# Fitting a minibinder to an McjB domain

A phenylalanine stood in a loop at one side of the target site, beside a strip of strand residues rich in valine, isoleucine and leucine. The target was a microcin J25-processing protein McjB C-terminal domain-containing protein from Bacillaceae, and the binder was a helical miniprotein of 87 residues.

Target sequence: MMKYIQIIYETLLVNYYLKKYEFGYITELYGSKYGQLNQEGDMEKEKLTRLLNKIDKVCFWFFGNAQCLHRSLIGFKLVRKWGLPAELVIGVKKFPFGSHAWLEHDGSVVNDIQTVKESYIEVLRIGGQK

Starting binder: NEDDYRERLRKQLYLHMEFQFLLKGKSSALRRYVQRLFQELFDLEEEYERLLAQGKDSKKAEEVLRRINEIDDELKRIADALRAANQ

The two are predicted to dock like this:
């Protein structure tokens, strides 16, 4: 079971990085460091959901809303470290222009509502099989 | 061409995502200004890709690219100012 203390640490770390570095650099760094962590270890769907909900709670506590980039970066790192090949996806709406980030695992959105796949055109996918 | 377009779009998406964080608690006027810049930037990127795909007048494509770079530079200046103000 992932403890809140670890999630708080990761949230503070990501927030520190985003204050110091450009978001794109941090996203690519997380992709390169954790995108290859396909370790043995299965996480039950219920356990994955609990982890991602805890991440959302911590992010809301620190930032006052569910910041999609913070949630998705933290989730990407932690889920990958637990052995699930989550993918970080970023998409756009054409009008009004908008962007959004979310996590997928096994073809399903895991840290957001499923309709984000329908509302946004995928532009970037990190951690996927290529 | 397609790889260059996707790379520019990735950079713009990263910056737009960061602005969702950086604009927290900022005025509606600043939010609307940044939103208008991103909308223009995305429209210009589509225009640039269309011009390159058609093999059309490289001077018009150069002008579109120059405007893209001007908007990108302005957005980066705003982001830097917001990072400094939010520390």
């Amino acid at each position: 079971m992932m403890k809140y203390i670890q999630i708080i640490y990761e949230t503070l770390l990501v927030n520190y990085y985003l204050k110091k570095y450009e978001f794109g650099y941090i996203t690519e760094l997380y992709g390169s460091k954790y995108g290859q962590l396909n370790q043995e270890g299965d996480m039950e769907k219920e356990k994955l959901t609990r982890l991602l909900n805890k991440i959302d709670k911590v992010c809301f506590w620190f930032f006052g809303n569910a910041q999609c980039l913070h949630r998705s970066l933290i989730g990407f790192k932690l889920v990958r470290k637990w052995g699930l090949p989550a993918e970080l996806v970023i998409g756009v709406k054409k009008f009004p222009f908008g962007s959004h980030a979310w996590l997928e695992h096994d073809g399903s959105v895991v840290n957001d509502i499923q309709t984000v796949k329908e509302s946004y055109i995928e532009v970037l996918r990190i951690g996927g099989q290529k | 061409n397609e790889d260059d377009y996707r790379e520019r779009l990735r950079k713009q998406l990263y910056l737009h995502m960061e602005f969702q964080f950086l604009l927290k608690g900022k005025s509606s006027a600043l939010r609307r200004y940044v939103q208008r810049l991103f909308q223009e930037l995305f429209d210009l990127e589509e225009e640039y890709e269309r011009l390159l795909a058609q093999g059309k007048d490289s001077k018009k494509a150069e002008e579109v690219l120059r405007r893209i770079n001007e908007i990108d530079d302005e957005l980066k200046r705003i982001a830097d100012a917001l990072r400094a103000a939010n520390q």

All structures were computed, and the effect of each change was inferred from those predictions rather than measured. Each mutant was made from the best design so far, called the reference, and compared with it. Changes always refer to binder residues.

## Q35->V

After Q35->V, the binder was predicted to hold the target far more loosely than the starting design did. In helix 2, Q35 had hydrogen-bonded to the backbone of the target's loop phenylalanine, F97. Valine's side chain cannot make that bond, a plausible reason why the mutant could not be placed reliably.

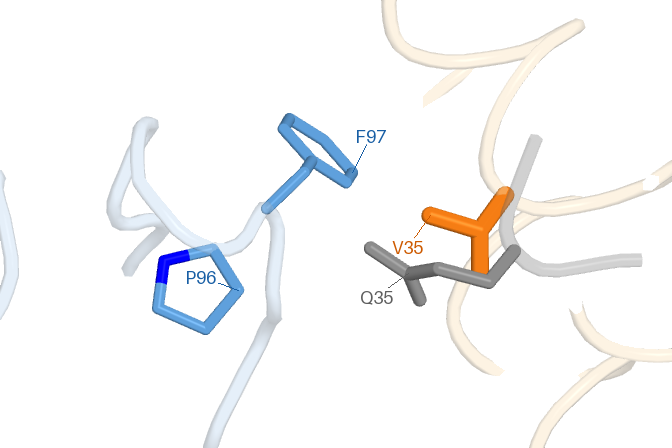
Q35->V beside target P96 and F97, with the old side chain gray, the new one orange and target residues blue. Dashes in these pictures mark polar contacts in a single prediction; the text counts only contacts that most of the models share.

## R83->L

Predicted affinity following R83->L turned out essentially unchanged, so the reference stayed. R83, in helix 3, had only grazed target E22, and leucine found no lasting partner. Elsewhere, binder Q12 met target F97, while binder Q20 lost its hydrogen bond to target S99.

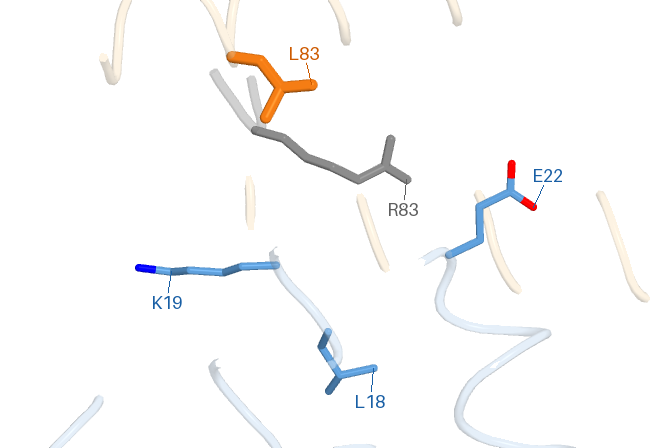
R83->L near target L18, K19 and E22.

## L13->E, K24->R and F38->W

Upon L13->E, K24->R and F38->W, the modelled complex formed far less readily, with no dependable arrangement. L13, in helix 1, had rested on target I90, V92 and V123, an unwelcoming surface for a charge. F38 had touched target F97, and loop residue K24 had brushed target F63 and Q67. The glutamate was a natural suspect, but was not tested alone.

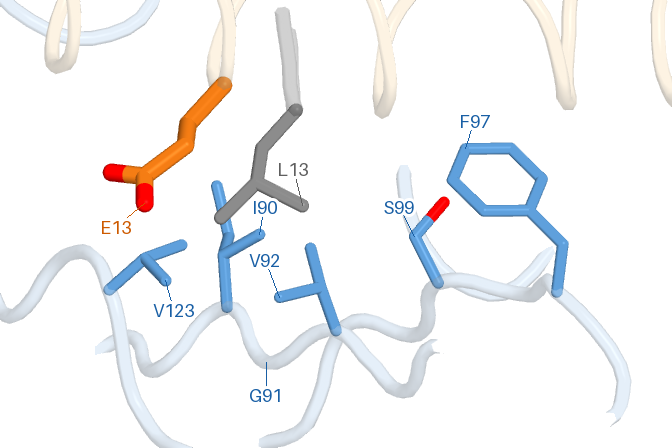
L13->E with target I90, V92 and V123.

## L9->Q

Judged against the reference, L9->Q greatly diminished predicted binding and left the binder's position uncertain. L9, in helix 1, had leaned on target V123. Glutamine is similar in size but polar, which suggested that this small contact depended on a hydrophobic side chain.

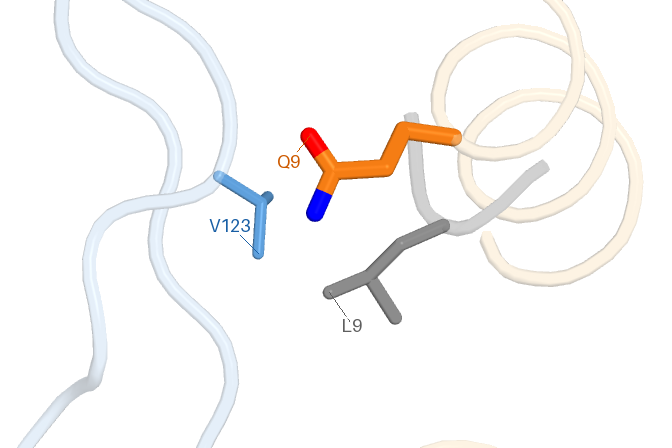
L9->Q beside target V123.

## L9->D, Y14->F and Q35->L

The mutant with L9->D, Y14->F and Q35->L was expected to bind far less tightly, and no trustworthy complex emerged. Y14, in helix 1, had covered target F23, G24, T27 and L124 and hydrogen-bonded to target E28, a bond phenylalanine cannot make. The other changes put a charge by target V123 and removed the amide that bonded to target F97, leaving several possible causes.

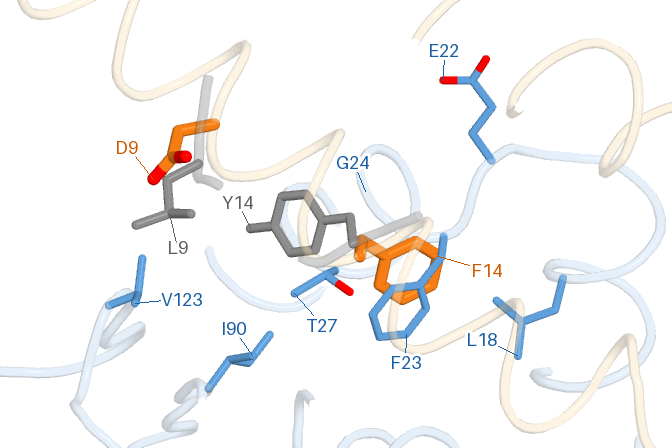
Y14->F and L9->D, laid onto the earlier design's pose, near target F23, T27 and V123.

## H16->M

With H16->M, the binder held the target far less firmly in the prediction and could not be positioned with confidence. H16, in helix 1, had lain along target F97, G98 and S99 and hydrogen-bonded to that serine. Methionine offers neither a flat ring nor a good hydrogen-bonding group, and either loss may have mattered.

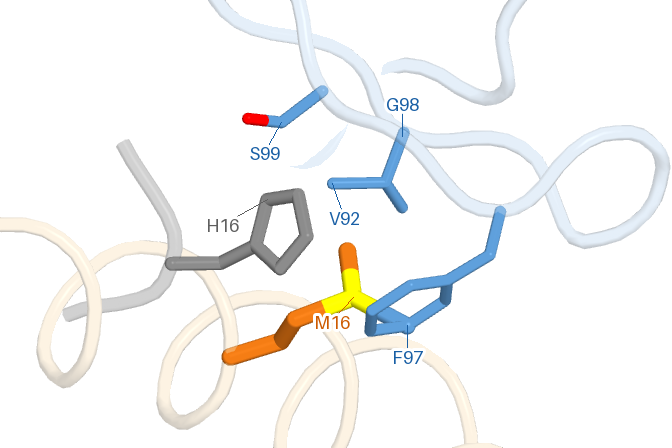
H16->M with target F97, G98 and S99.

## R6->H, L13->Q, E18->K and F42->L

After R6->H, L13->Q, E18->K and F42->L, the predicted grip was far looser, and the binding mode was unresolved. R6 had skimmed target V123, E18 had met target F23, and F42 had lain against target K94 and F97. Glutamine at 13 also brought polarity to the hydrophobic strands, but the effects could not be separated.

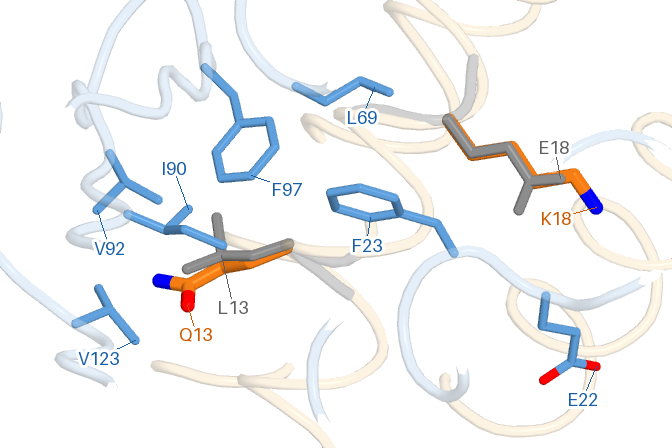
L13->Q and E18->K, laid onto the earlier design's pose, near target F23, I90 and V92.

## L13->I, M17->D, F38->Y and Q39->K

Computed affinity following L13->I, M17->D, F38->Y and Q39->K turned out far lower, without a credible placement. The changes at 13 and 38 were chemically mild. However, M17 had nestled against target F23, L69 and S99, and Q39 had hydrogen-bonded to the backbone of target K94 and F97. Burying aspartate or losing that amide could each have been costly.

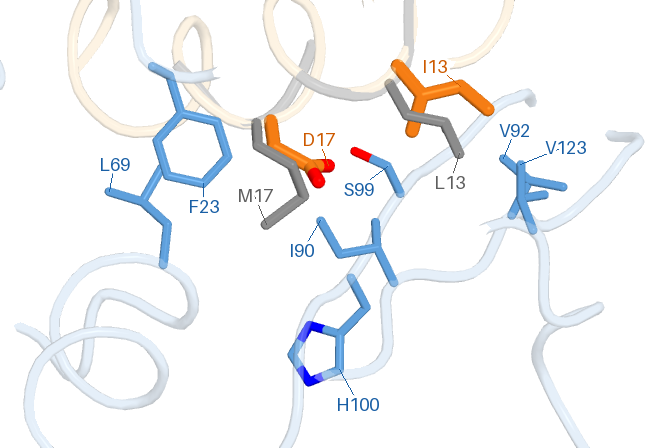
L13->I and M17->D, laid onto the earlier design's pose, near target F23, L69 and I90.

## F42->W

Upon F42->W, the modelled complex formed about as readily, and the change was not kept. The larger ring in helix 2 still touched target F97 but traded target K94 for V92. The position apparently had room for another aromatic, with no evident reward for size.

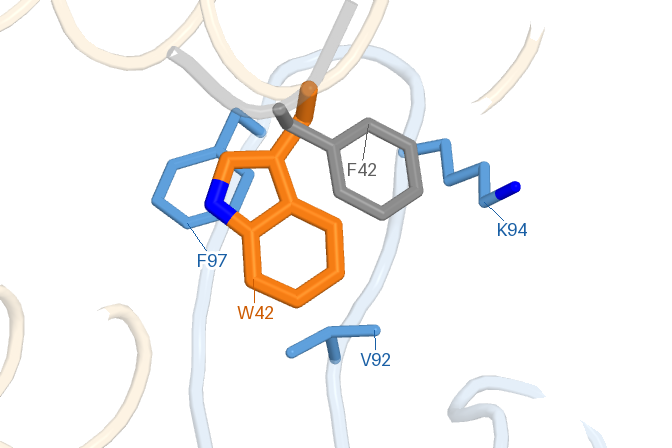
F42->W with target V92, K94 and F97.

## Y14->R, E18->L and F21->L

Judged against the reference, Y14->R, E18->L and F21->L made little difference to predicted binding, and none was retained. Of the tyrosine's partners, arginine kept only target F23. Leucine at 18 lost touch with the target, and leucine at 21 merely brushed target H70, where the phenylalanine had rested, along with target L18 and Q67. This face of helix 1 seemed tolerant.

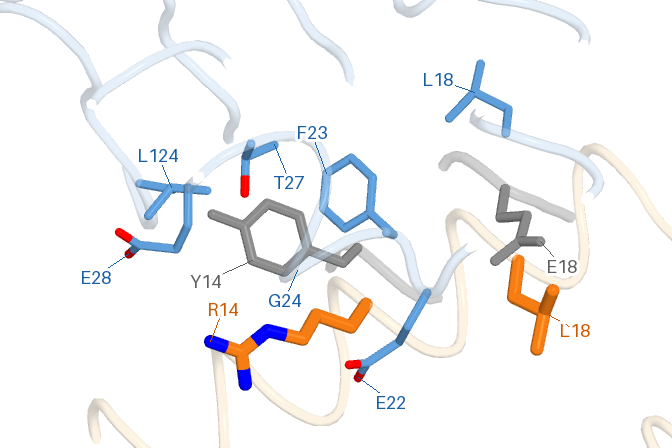
Y14->R and E18->L near target E22, F23 and E28.

## K76->E

Taken alone, K76->E was expected to tighten binding, and this mutant became the reference. Neither lysine nor glutamate at this helix 3 position made lasting contact with the target, and binder M17 lost its contact with target F23. The contacts did not explain the gain.

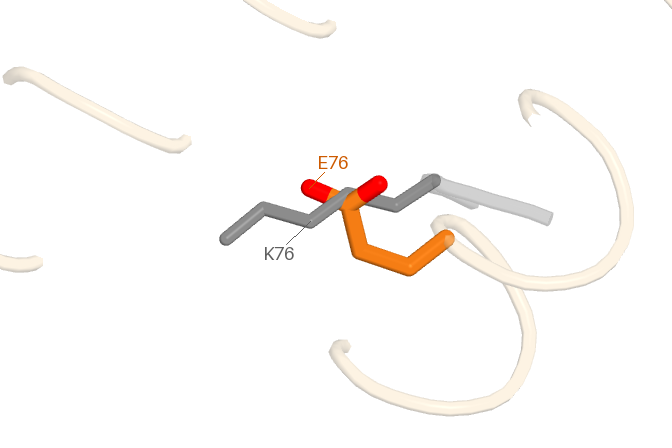
K76->E, with no target residue close enough to be drawn.

## R10->A, L13->A, M17->F and E18->N

With R10->A, L13->A, M17->F and E18->N, the binder was predicted to hold the target more firmly, and all were carried forward. M17 had by then been touching target L69, I90 and A101, whereas the new ring met target F23, L69, S99 and H100. Alanine at 13 only skimmed the strands the leucine had covered, perhaps making room for that ring a helical turn away.

Alanine at 10 gave up a salt bridge to target E28 and contact with target L124, settling against target V123. N18 hydrogen-bonded to target E22, which also gained a salt bridge from binder R83. No single change could be credited.

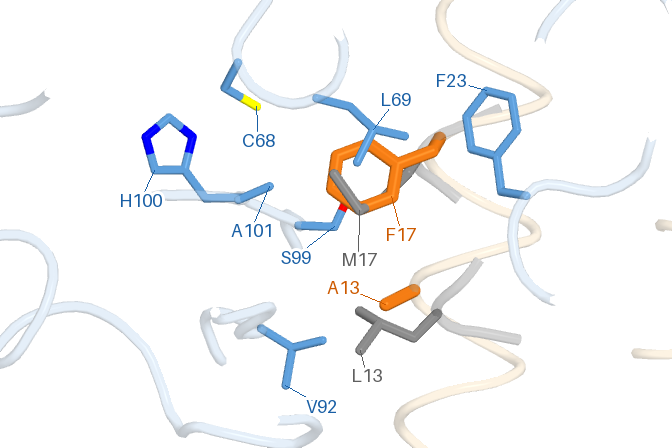
M17->F and L13->A with target F23, L69, V92 and S99.

## Y14->L, F42->Y and E49->H

After Y14->L, F42->Y and E49->H, the modelled binder held on more tightly, and this mutant became the reference. Leucine at 14 kept target F23 and G24, gave up target L124 and a hydrogen bond to T27, and reached target I90. Y42 kept the contacts with target K94 and F97, while position 49 stayed clear of the interface. A better hydrophobic fit at 14 was one possible explanation, though it was not isolated.

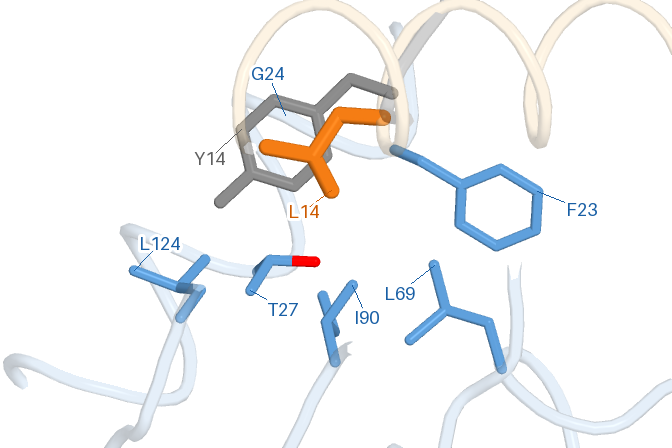
Y14->L with target F23, G24, T27 and I90.

## Q12->I

Predicted affinity following Q12->I turned out about the same, so glutamine stayed. Both side chains touched target F97 from helix 1, and extra hydrophobicity there seemed to add nothing.

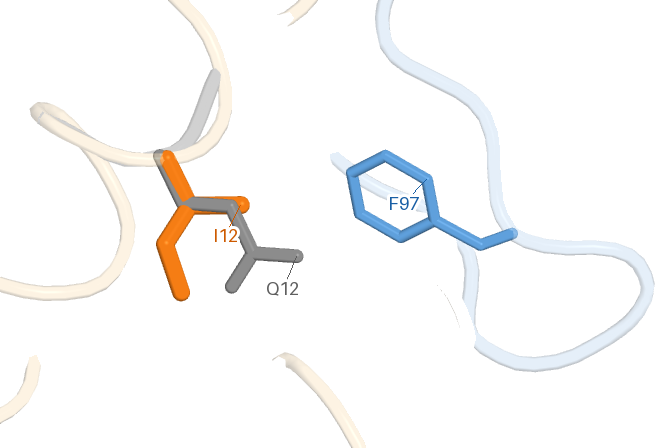
Q12->I beside target F97.

## L9->F, L14->V, F17->Q and Q35->F

Upon L9->F, L14->V, F17->Q and Q35->F, the computed complex formed far less readily and had no reliable geometry. In the reference, F17 had filled a pocket lined by target F23, C68, L69, I90, S99, H100 and A101, for which glutamine seemed a poor match. The mutant also lost the amide at 35, shortened residue 14 and enlarged residue 9, so the cause remained open.

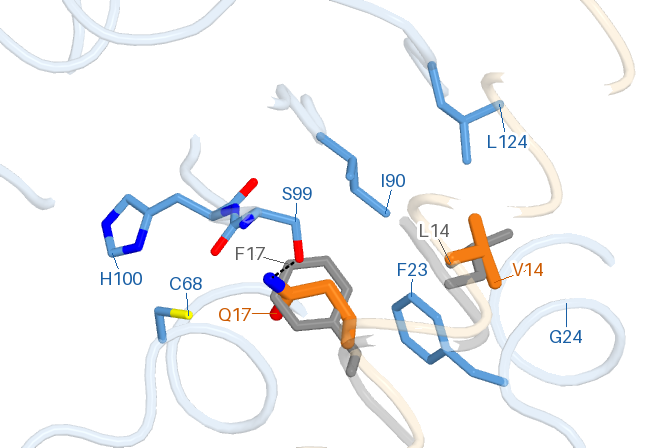
F17->Q and L14->V with target F23, C68, I90 and H100.

## L9->E

Judged against the reference, L9->E sharply diminished predicted binding. Glutamate still reached target V123, but set a charge beside a nonpolar side chain. Binder Q12 and Q39 also stopped resting on target F97, although binder F21 gained target H70.

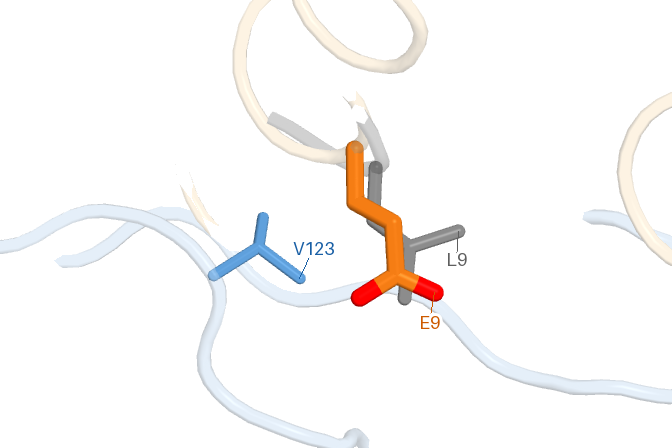
L9->E beside target V123.

## L9->N

Taken alone, L9->N was expected to bind far less tightly than the reference. Asparagine also touched target V123, but binder R6 lost its hydrogen bond to the backbone of target E122, and binder L14 left target G24. Because neutral amides fared badly here as well as glutamate, lost hydrophobicity explained the pattern better than charge alone.

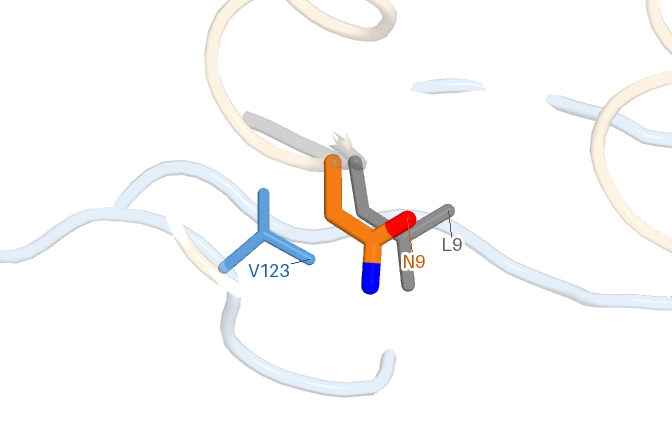
L9->N beside target V123.

## A13->L, L14->E, F21->K and R83->N

With A13->L, L14->E, F21->K and R83->N, the binder held the target far less firmly in the model. The restored leucine met target I90, V92 and L124, and K21 hydrogen-bonded to the backbone of target Y21. However, E14 kept only target F23, N83 lost the salt bridge to target E22, and binder F17 left target C68. Crowding at 13 or an acid at 14 may have contributed.

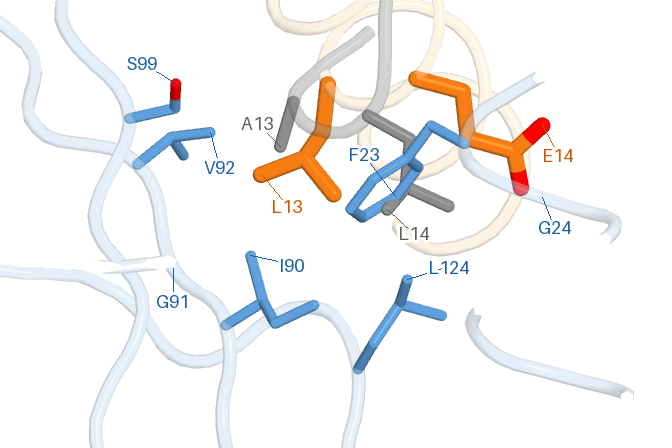
A13->L and L14->E with target F23, I90 and V92.

## The resulting design

The best design was the mutant that added Y14->L, F42->Y and E49->H to the earlier K76->E, R10->A, L13->A, M17->F and E18->N. Its predicted binding was far better than the start's, and its interface was modelled with confidence.

Final binder: NEDDYRERLAKQALLHFNFQFLLKGKSSALRRYVQRLFQELYDLEEEYHRLLAQGKDSKKAEEVLRRINEIDDELERIADALRAANQ

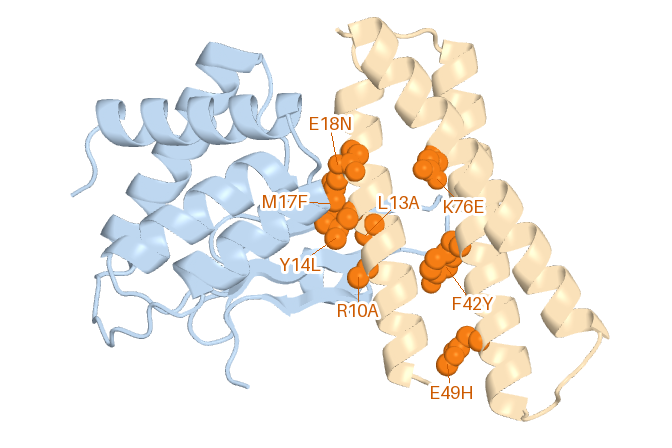
The final complex, with the target pale blue, the binder pale orange and side chains that differ from the start as orange spheres.

## What this target wants

The predictions favored leucine at binder position 9 against target V123, histidine at 16 beside target S99, and glutamine at 35 bonding to the backbone of target F97. Single changes supported each of these. Binder F38, Q39 and an aromatic at 42 completed the grip around target F97, with binder E46 pairing with target K94.

In the pocket around target F23, L69 and I90, the predictions favored phenylalanine at binder position 17, accompanied by alanines at 10 and 13, leucine at 14 and asparagine at 18, although these were only tested in groups. Glutamate at 76 helped for reasons the contacts did not reveal, while positions 12 and 83 each tolerated a hydrophobic replacement.

The changes most clearly disfavored were polar or acidic residues at 9, methionine at 16 and valine at 35. Polar residues at 13 or 17 appeared only in combinations predicted to bind far more weakly, and so also deserved caution.